# A Nanobody Against the Phosphocarrier Protein HPr

A lone tyrosine, the only one in the target sequence, sits near the end of the last helix of the phosphocarrier protein HPr from Micrococcales. That helix, a neighboring helix and an acidic tail formed most of the site for a 119-residue nanobody.

Target sequence: MLERRVTVAIAEGLHARPAAMFAKLAGEQSAKVTIGKVGGEQVATDSILGVMTLGAGFGDVVLLQADDEGAAEALAVLAEYLATED

Starting nanobody: QVQLAETGGGLVQPGGARTLSCAASESLSKIYAMGWYRQAPGKPRELVAEIYRDGFTRYGDSLKGRFTISRDNAANTVNLQMNNLAPEDTALYYCNARRVRGGGIVDYWGQGTQVTVSS

Predicted starting complex, target first:
Amino acid sequence: MLERRVTVAIAEGLHARPAAMFAKLAGEQSAKVTIGKVGGEQVATDSILGVMTLGAGFGDVVLLQADDEGAAEALAVLAEYLATED
Amino acid sequence: QVQLAETGGGLVQPGGARTLSCAASESLSKIYAMGWYRQAPGKPRELVAEIYRDGFTRYGDSLKGRFTISRDNAANTVNLQMNNLAPEDTALYYCNARRVRGGGIVDYWGQGTQVTVSS
Repeated sequence: MLERRVTVAIAEGLHARPAAMFAKLAGEQSAKVTIGKVGGEQVATDSILGVMTLGAGFGDVVLLQADDEGAAEALAVLAEYLATED
Repeated sequence: QVQLAETGGGLVQPGGARTLSCAASESLSKIYAMGWYRQAPGKPRELVAEIYRDGFTRYGDSLKGRFTISRDNAANTVNLQMNNLAPEDTALYYCNARRVRGGGIVDYWGQGTQVTVSS
């Protein structure tokens, strides 16, 4: 199990276009990645509904987790998308 | 608009080494990922190496071990060290930068620098 804590730098948070783009990036990865707020339940990152329901906003800390082959790459792709300011 | 300038191309003998450099017009801290792609005549453009903002790197399938990507945040450059070059490495090498814009990802490309491996 690899995991990564990320502070969301997307100004509008994981809503609308950012949520769709995040889910698309997640679906392109060979490893399955989950995301959750610290202390909350983990949801699938390749589910647009799951990502939007998470309610992660600008400045929230989220936890990404993966344990399959390709997990390190998948976590890097998704974490850096969340952490890179527009 | 990110502007990218490649340097370091040229003619090299088989077995030789070469370092390519790419200078970015914006701080690397704002760039999601930077890397190198290459295109030989008649072939599609393919990933050579990519480095993410946090330092994570990835390489094209046949290239790891011979090629190393690194970055210099102070110089605002990304470098590709190429070792043990062979004729199949002959290609136009493009610097690429990827930025998050409006929730999407936008690619910026350099003009390319030619690396030719021949006797």

All structures and binding effects described here came from computational prediction, not laboratory testing. Residues are numbered sequentially along each chain, rather than by an antibody convention.

Initially, the nanobody's CDR1 and CDR2 loops lay along the last helix, while CDR3 reached the tail and the neighboring helix. Each candidate was made from, and compared with, the best design so far, called the current lead.

## 1. Lys30→Arg

Following Lys30→Arg in CDR1, the complex was predicted to be less stable. Lysine had grazed the target's Thr84 and Glu85, whereas arginine, in a different pose, only brushed Glu80. These faint contacts did not explain the decline. The starting design remained the current lead.

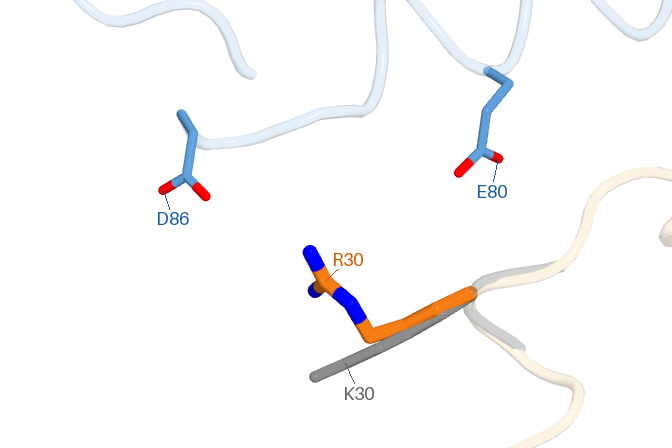
Lys30→Arg near target Glu80 and Asp86, with the old binder laid onto the new pose (old side chain gray, new orange, target residues blue). Dashes in these pictures mark polar contacts in a single prediction; some don't hold up in repeat predictions, and the text doesn't count them.

## 2. Tyr32→Phe and Gly103→Ile

Once Tyr32→Phe and Gly103→Ile were in the sequence, predicted affinity was far lower, and no reliable pose emerged. Tyr32 had hydrogen-bonded to the backbone of the target's Val77 and rested against Glu80 and Tyr81. In CDR3, the Gly103 backbone had bonded to target Tyr81. Removing the hydroxyl or crowding the loop could each have been responsible, and both replacements were dropped.

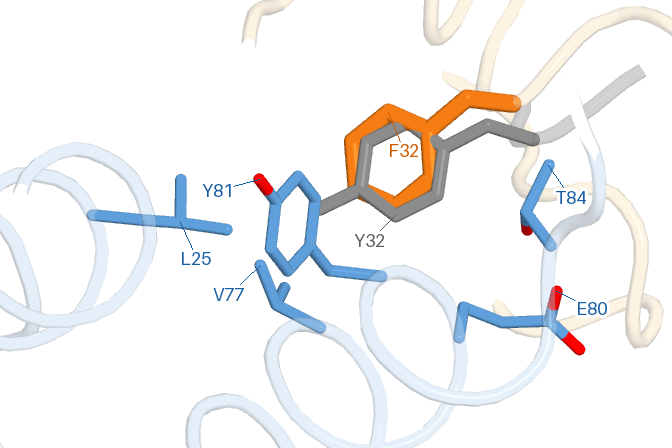
Tyr32→Phe beside target Val77, Glu80 and Tyr81.

## 3. Tyr52→Phe and Gly103→Val

Relative to the current lead, Tyr52→Phe with Gly103→Val seemed to disfavor the modelled complex, leaving its pose uncertain. Tyr52 in CDR2 had lain against the target's Val77 and Glu80. Phenylalanine preserved the ring, so suspicion fell partly on valine, whose branching restricts a backbone much more than glycine does. The effects could not be separated, and neither replacement was kept.

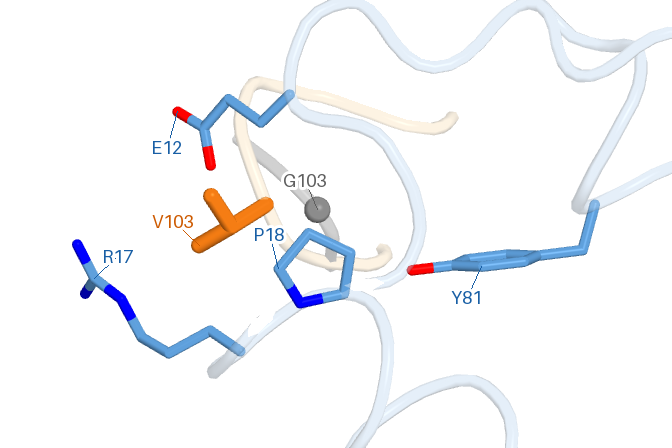
Gly103→Val near target Arg17, Pro18 and Tyr81.

## 4. Tyr52→Gly and Phe56→Ser

Binding after Tyr52→Gly and Phe56→Ser was predicted to be far weaker, with no dependable pose. Phe56 had covered the target's Ala72, Glu73 and Ala76, next to the patch under Tyr52. Small alanines leave a helix face open to large side chains, and removing both rings probably uncovered that face. The pair was discarded.

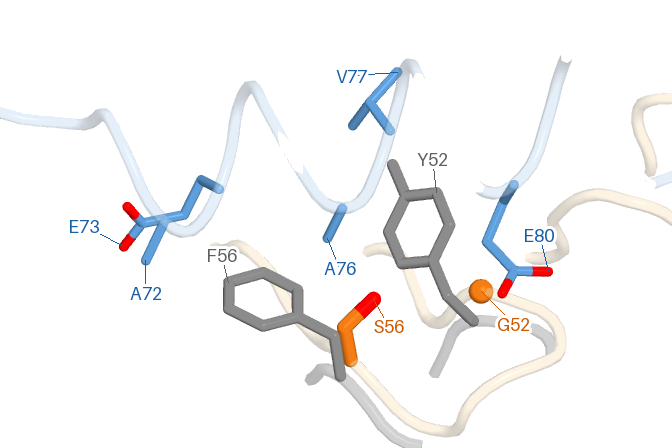
Phe56→Ser and Tyr52→Gly along target Ala72, Glu73, Ala76, Val77 and Glu80.

## 5. Tyr52→Trp and Gly102→Leu

Tyr52→Trp with Gly102→Leu was computed to be unfavorable for binding, and the nanobody could not be placed reliably. The Gly102 backbone had hydrogen-bonded to the target's terminal Asp86. Both replacements added bulk, one against the helix and one beside the tail, and either might have fitted poorly. The current lead stood.

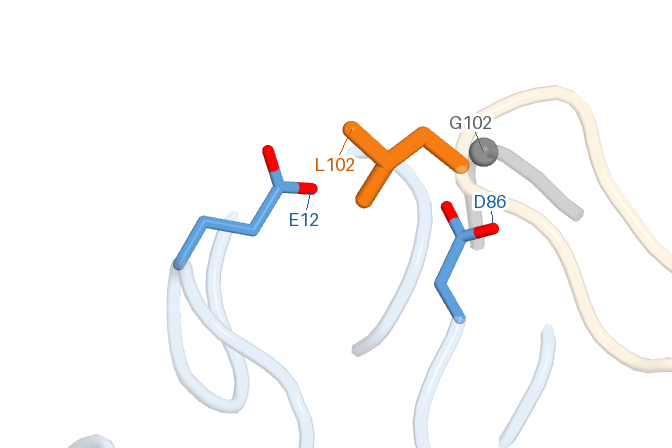
Gly102→Leu near target Glu12 and Asp86, with the variant laid onto the earlier design's pose.

## 6. Tyr52→Leu and Val100→His

Following Tyr52→Leu and Val100→His, the modelled complex was less stable. Leucine kept the packing on target Val77 and Glu80 and also reached Ala76. Histidine, like valine, lay against target Tyr81 and Thr84, and it added hydrogen bonds to their backbones. The richer contacts did not account for the poorer result, and the pair was set aside.

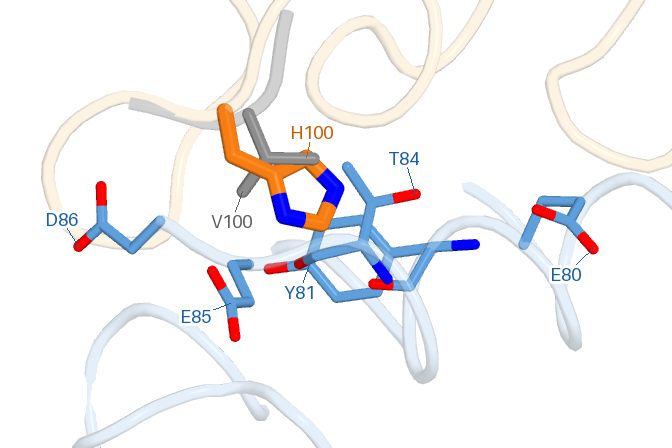
Val100→His beside target Tyr81 and Thr84.

## 7. Asp54→Ala and Ile105→Leu

Once Asp54→Ala and Ile105→Leu were in place, expected affinity was higher. Asp54 had formed a salt bridge with the target's Arg4 but also sat close to the like-charged Glu80. Alanine gave up the bridge and bonded to Glu80 through its backbone. Leu105 stayed on target Met21 and Leu25 but lost isoleucine's contact with Tyr81. Relief of repulsion was a plausible cause, although neither replacement was tested alone. This candidate became the current lead.

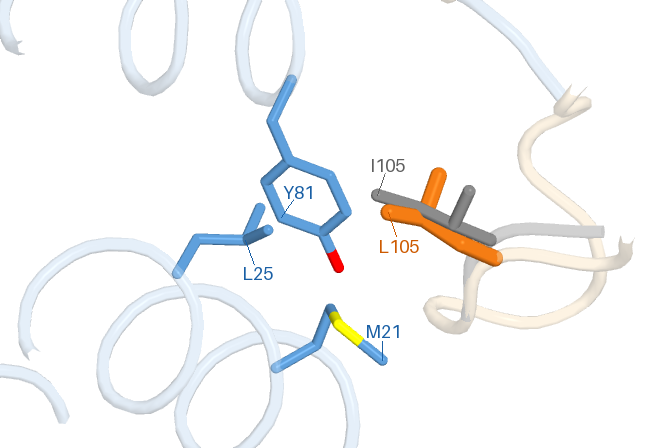
Ile105→Leu near target Met21, Leu25 and Tyr81.

## 8. Lys30→Arg and Gly103→Ala

Relative to the current lead, Lys30→Arg with Gly103→Ala appeared to favor the predicted complex. Where lysine had only skimmed target Thr84, arginine formed a salt bridge with Glu85. Ala103 retained the backbone bond to target Tyr81 and added packing against Arg17 and Pro18, suggesting room for a methyl group. The nanobody's Arg53 gained packing on Thr84, while its Val100 lost Tyr81.

Both replacements were carried forward. Arg30 had fared worse alone in the starting design, so its value may have depended on the surrounding sequence, or alanine may have supplied the gain.

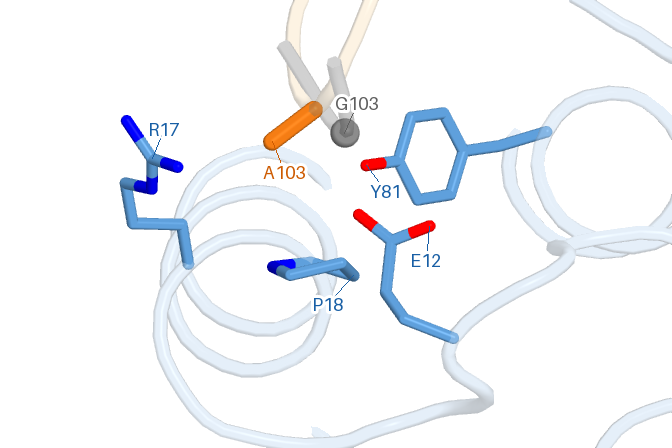
Gly103→Ala beside target Arg17, Pro18 and Tyr81.

## 9. Tyr32→Asp and Val100→Lys

Binding after Tyr32→Asp and Val100→Lys was predicted to be far weaker, and no clear pose remained. Aspartate removed the ring that had lain on target Glu80 and Tyr81 and put a negative charge near that glutamate. Lysine replaced a compact contact on target Thr84 with a long, charged chain. Either could have done the damage, and both were rejected.

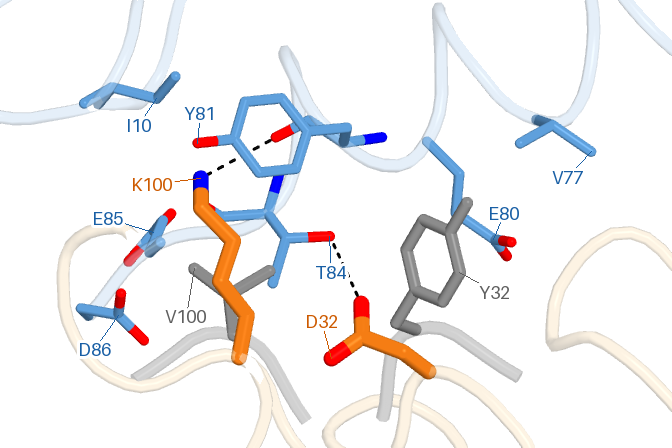
Val100→Lys and Tyr32→Asp near target Val77, Glu80, Tyr81 and Thr84.

## 10. Val100→Ile

Val100→Ile was unfavorable for predicted binding. Isoleucine touched target Tyr81 as well as Thr84, but the pose shifted. The nanobody's Tyr52 traded packing on Glu80 for a hydrogen bond to Gln29, its Arg53 stopped packing against Ala83 and Thr84, and its Glu50 approached the like-charged Glu28. One extra carbon apparently disturbed the wider fit, so valine stayed.

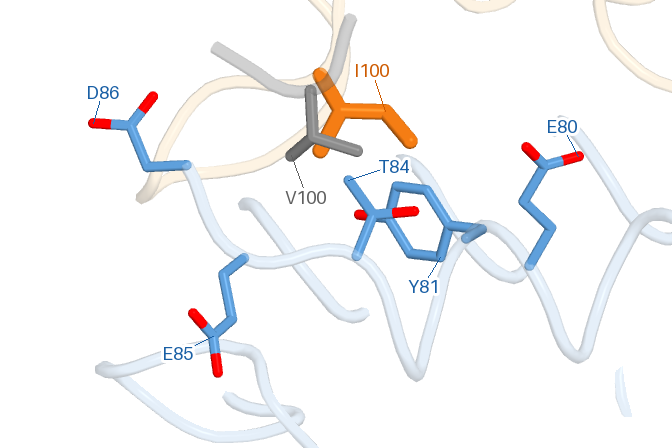
Val100→Ile beside target Tyr81 and Thr84.

## 11. Arg53→Ser

Following Arg53→Ser, the computed complex was far less stable. Arginine had formed a salt bridge with target Glu80, packed against Ala83 and Thr84, and hydrogen-bonded to Thr84. Serine managed only a hydrogen bond to Glu80. The pose moved, and the nanobody's Arg58 lost its salt bridge to Glu73. Arg53, whose length and charge probably anchored CDR2, was retained.

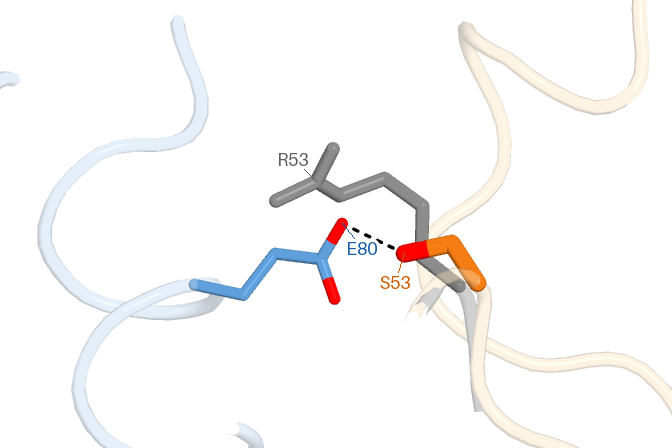
Arg53→Ser near target Glu80, with the old binder laid onto the new pose.

## 12. Arg99→Ser

With Arg99→Ser in the sequence, predicted affinity was far lower and the pose was unresolved. Arginine had made only marginal contact with the target's Glu85 and Asp86, too little to explain the loss. It may have attracted the acidic tail from a distance or supported the shape of CDR3. The current lead was unchanged.

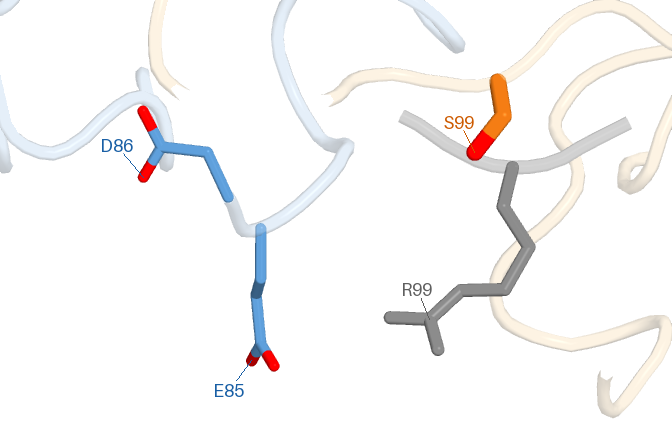
Arg99→Ser near target Glu85 and Asp86.

## 13. Gly102→Leu

Relative to the current lead, Gly102→Leu seemed strongly to disfavor the modelled complex, and no trustworthy pose was found. Tested alone this time, leucine was enough to upset the interface. The backbone bond to target Asp86 may have relied on glycine's flexibility or small size, and glycine was kept.

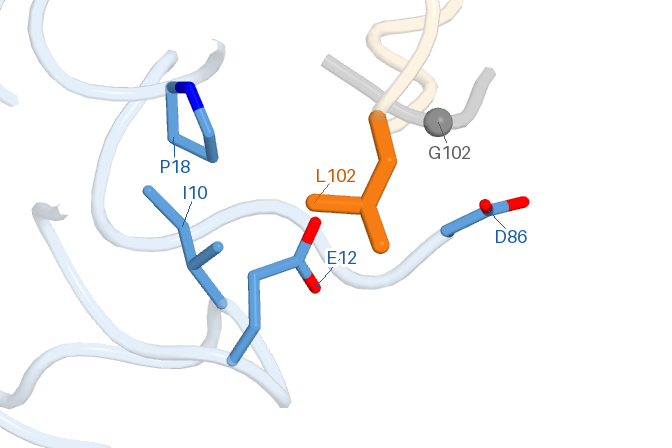
Gly102→Leu near target Glu12, Pro18 and Asp86, with the variant laid onto the earlier design's pose.

## 14. Tyr52→Val

Binding after Tyr52→Val was expected to be far weaker, again without a settled pose. Valine was probably too short to cover target Val77 and Glu80 as tyrosine had. The longer leucine had held a pose in candidate 6, which suggested that reach mattered as well as hydrophobicity. Tyrosine remained.

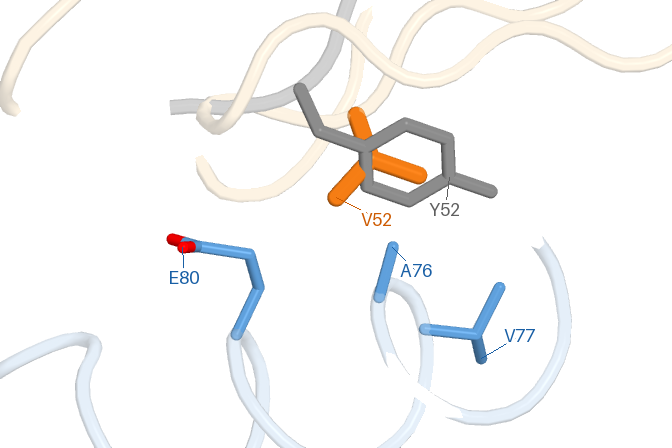
Tyr52→Val beside target Ala76, Val77 and Glu80.

## 15. Arg58→Lys

Arg58→Lys was predicted to be favorable for binding. Lysine preserved arginine's salt bridge with target Glu73 and also packed against that residue. Its slimmer chain may have settled more closely on the helix while supplying the same charge. This candidate became the current lead.

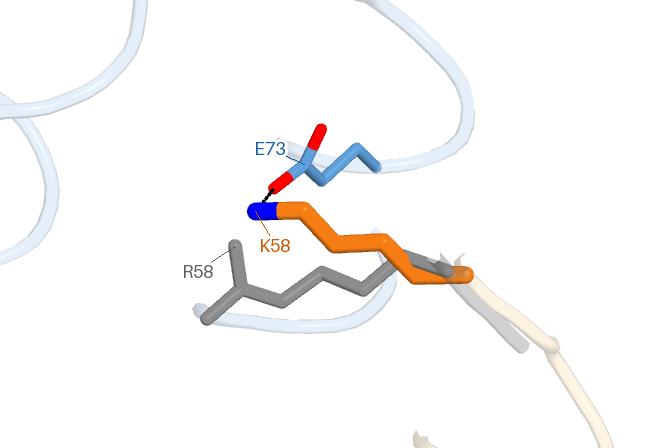
Arg58→Lys beside target Glu73.

## 16. Ala54→Trp and Arg99→Lys

Following Ala54→Trp and Arg99→Lys, the predicted complex was far less stable and lacked a reliable pose. Ala54 had bonded through its backbone to target Glu80, where tryptophan may have been too bulky. In the current lead, Arg99 hydrogen-bonded to the backbone of target Glu85, a bond lysine might not reproduce despite its matching charge. Neither replacement was adopted.

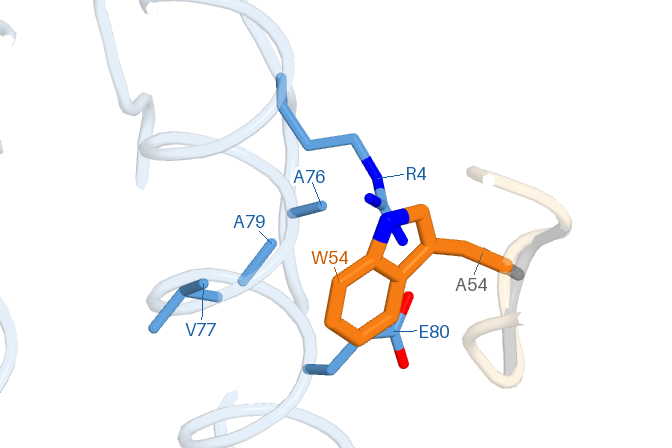
Ala54→Trp near target Arg4, Ala76 and Glu80, with the variant laid onto the earlier design's pose.

## What the target asks of a binder

Candidate 15 was the best design overall, carrying Lys30→Arg, Asp54→Ala, Arg58→Lys, Gly103→Ala and Ile105→Leu. Its interface was confidently modelled, and its predicted binding was far better than that of the starting design.

Final nanobody: QVQLAETGGGLVQPGGARTLSCAASESLSRIYAMGWYRQAPGKPRELVAEIYRAGFTKYGDSLKGRFTISRDNAANTVNLQMNNLAPEDTALYYCNARRVRGAGLVDYWGQGTQVTVSS

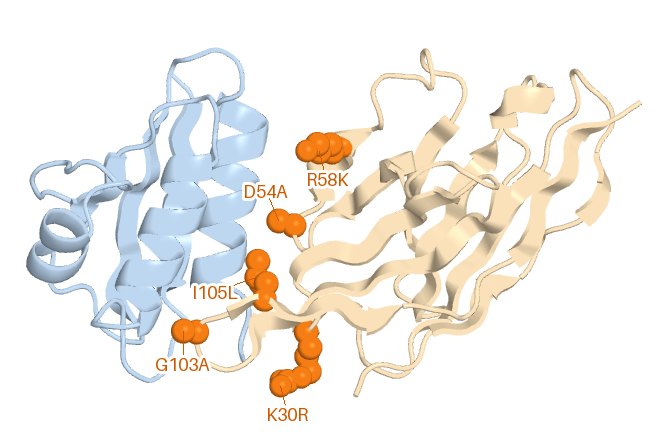
The final complex, with the target pale blue, the nanobody pale orange and the side chains that differ from the start as orange spheres.

The predictions favored aromatic cover for the target's last helix, from Ala72 to Tyr81, supplied by the nanobody's Tyr32, Tyr52 and Phe56. They also favored positive side chains facing the acidic residues: Arg53 at target Glu80, Lys58 at Glu73, and Arg30, Arg99 and Arg101 along Glu85 and Asp86. Of these, Arg53, Lys58 and Arg99 had the clearest support from single replacements.

Close to the target, the preferred binder residues were small: Ala54 by Glu80, Val100 on Thr84, Gly102 by Asp86 and Ala103 against Arg17 and Pro18. The nanobody's Leu105 covered the hydrophobic Met21 and Leu25. The predictions argued against shortening binder residues 52, 53 or 99 and against enlarging 100 or 102. Less certainly, because the evidence came from paired replacements, they also discouraged branched side chains at 103, bulk at 54 and negative charge near the target's Glu80.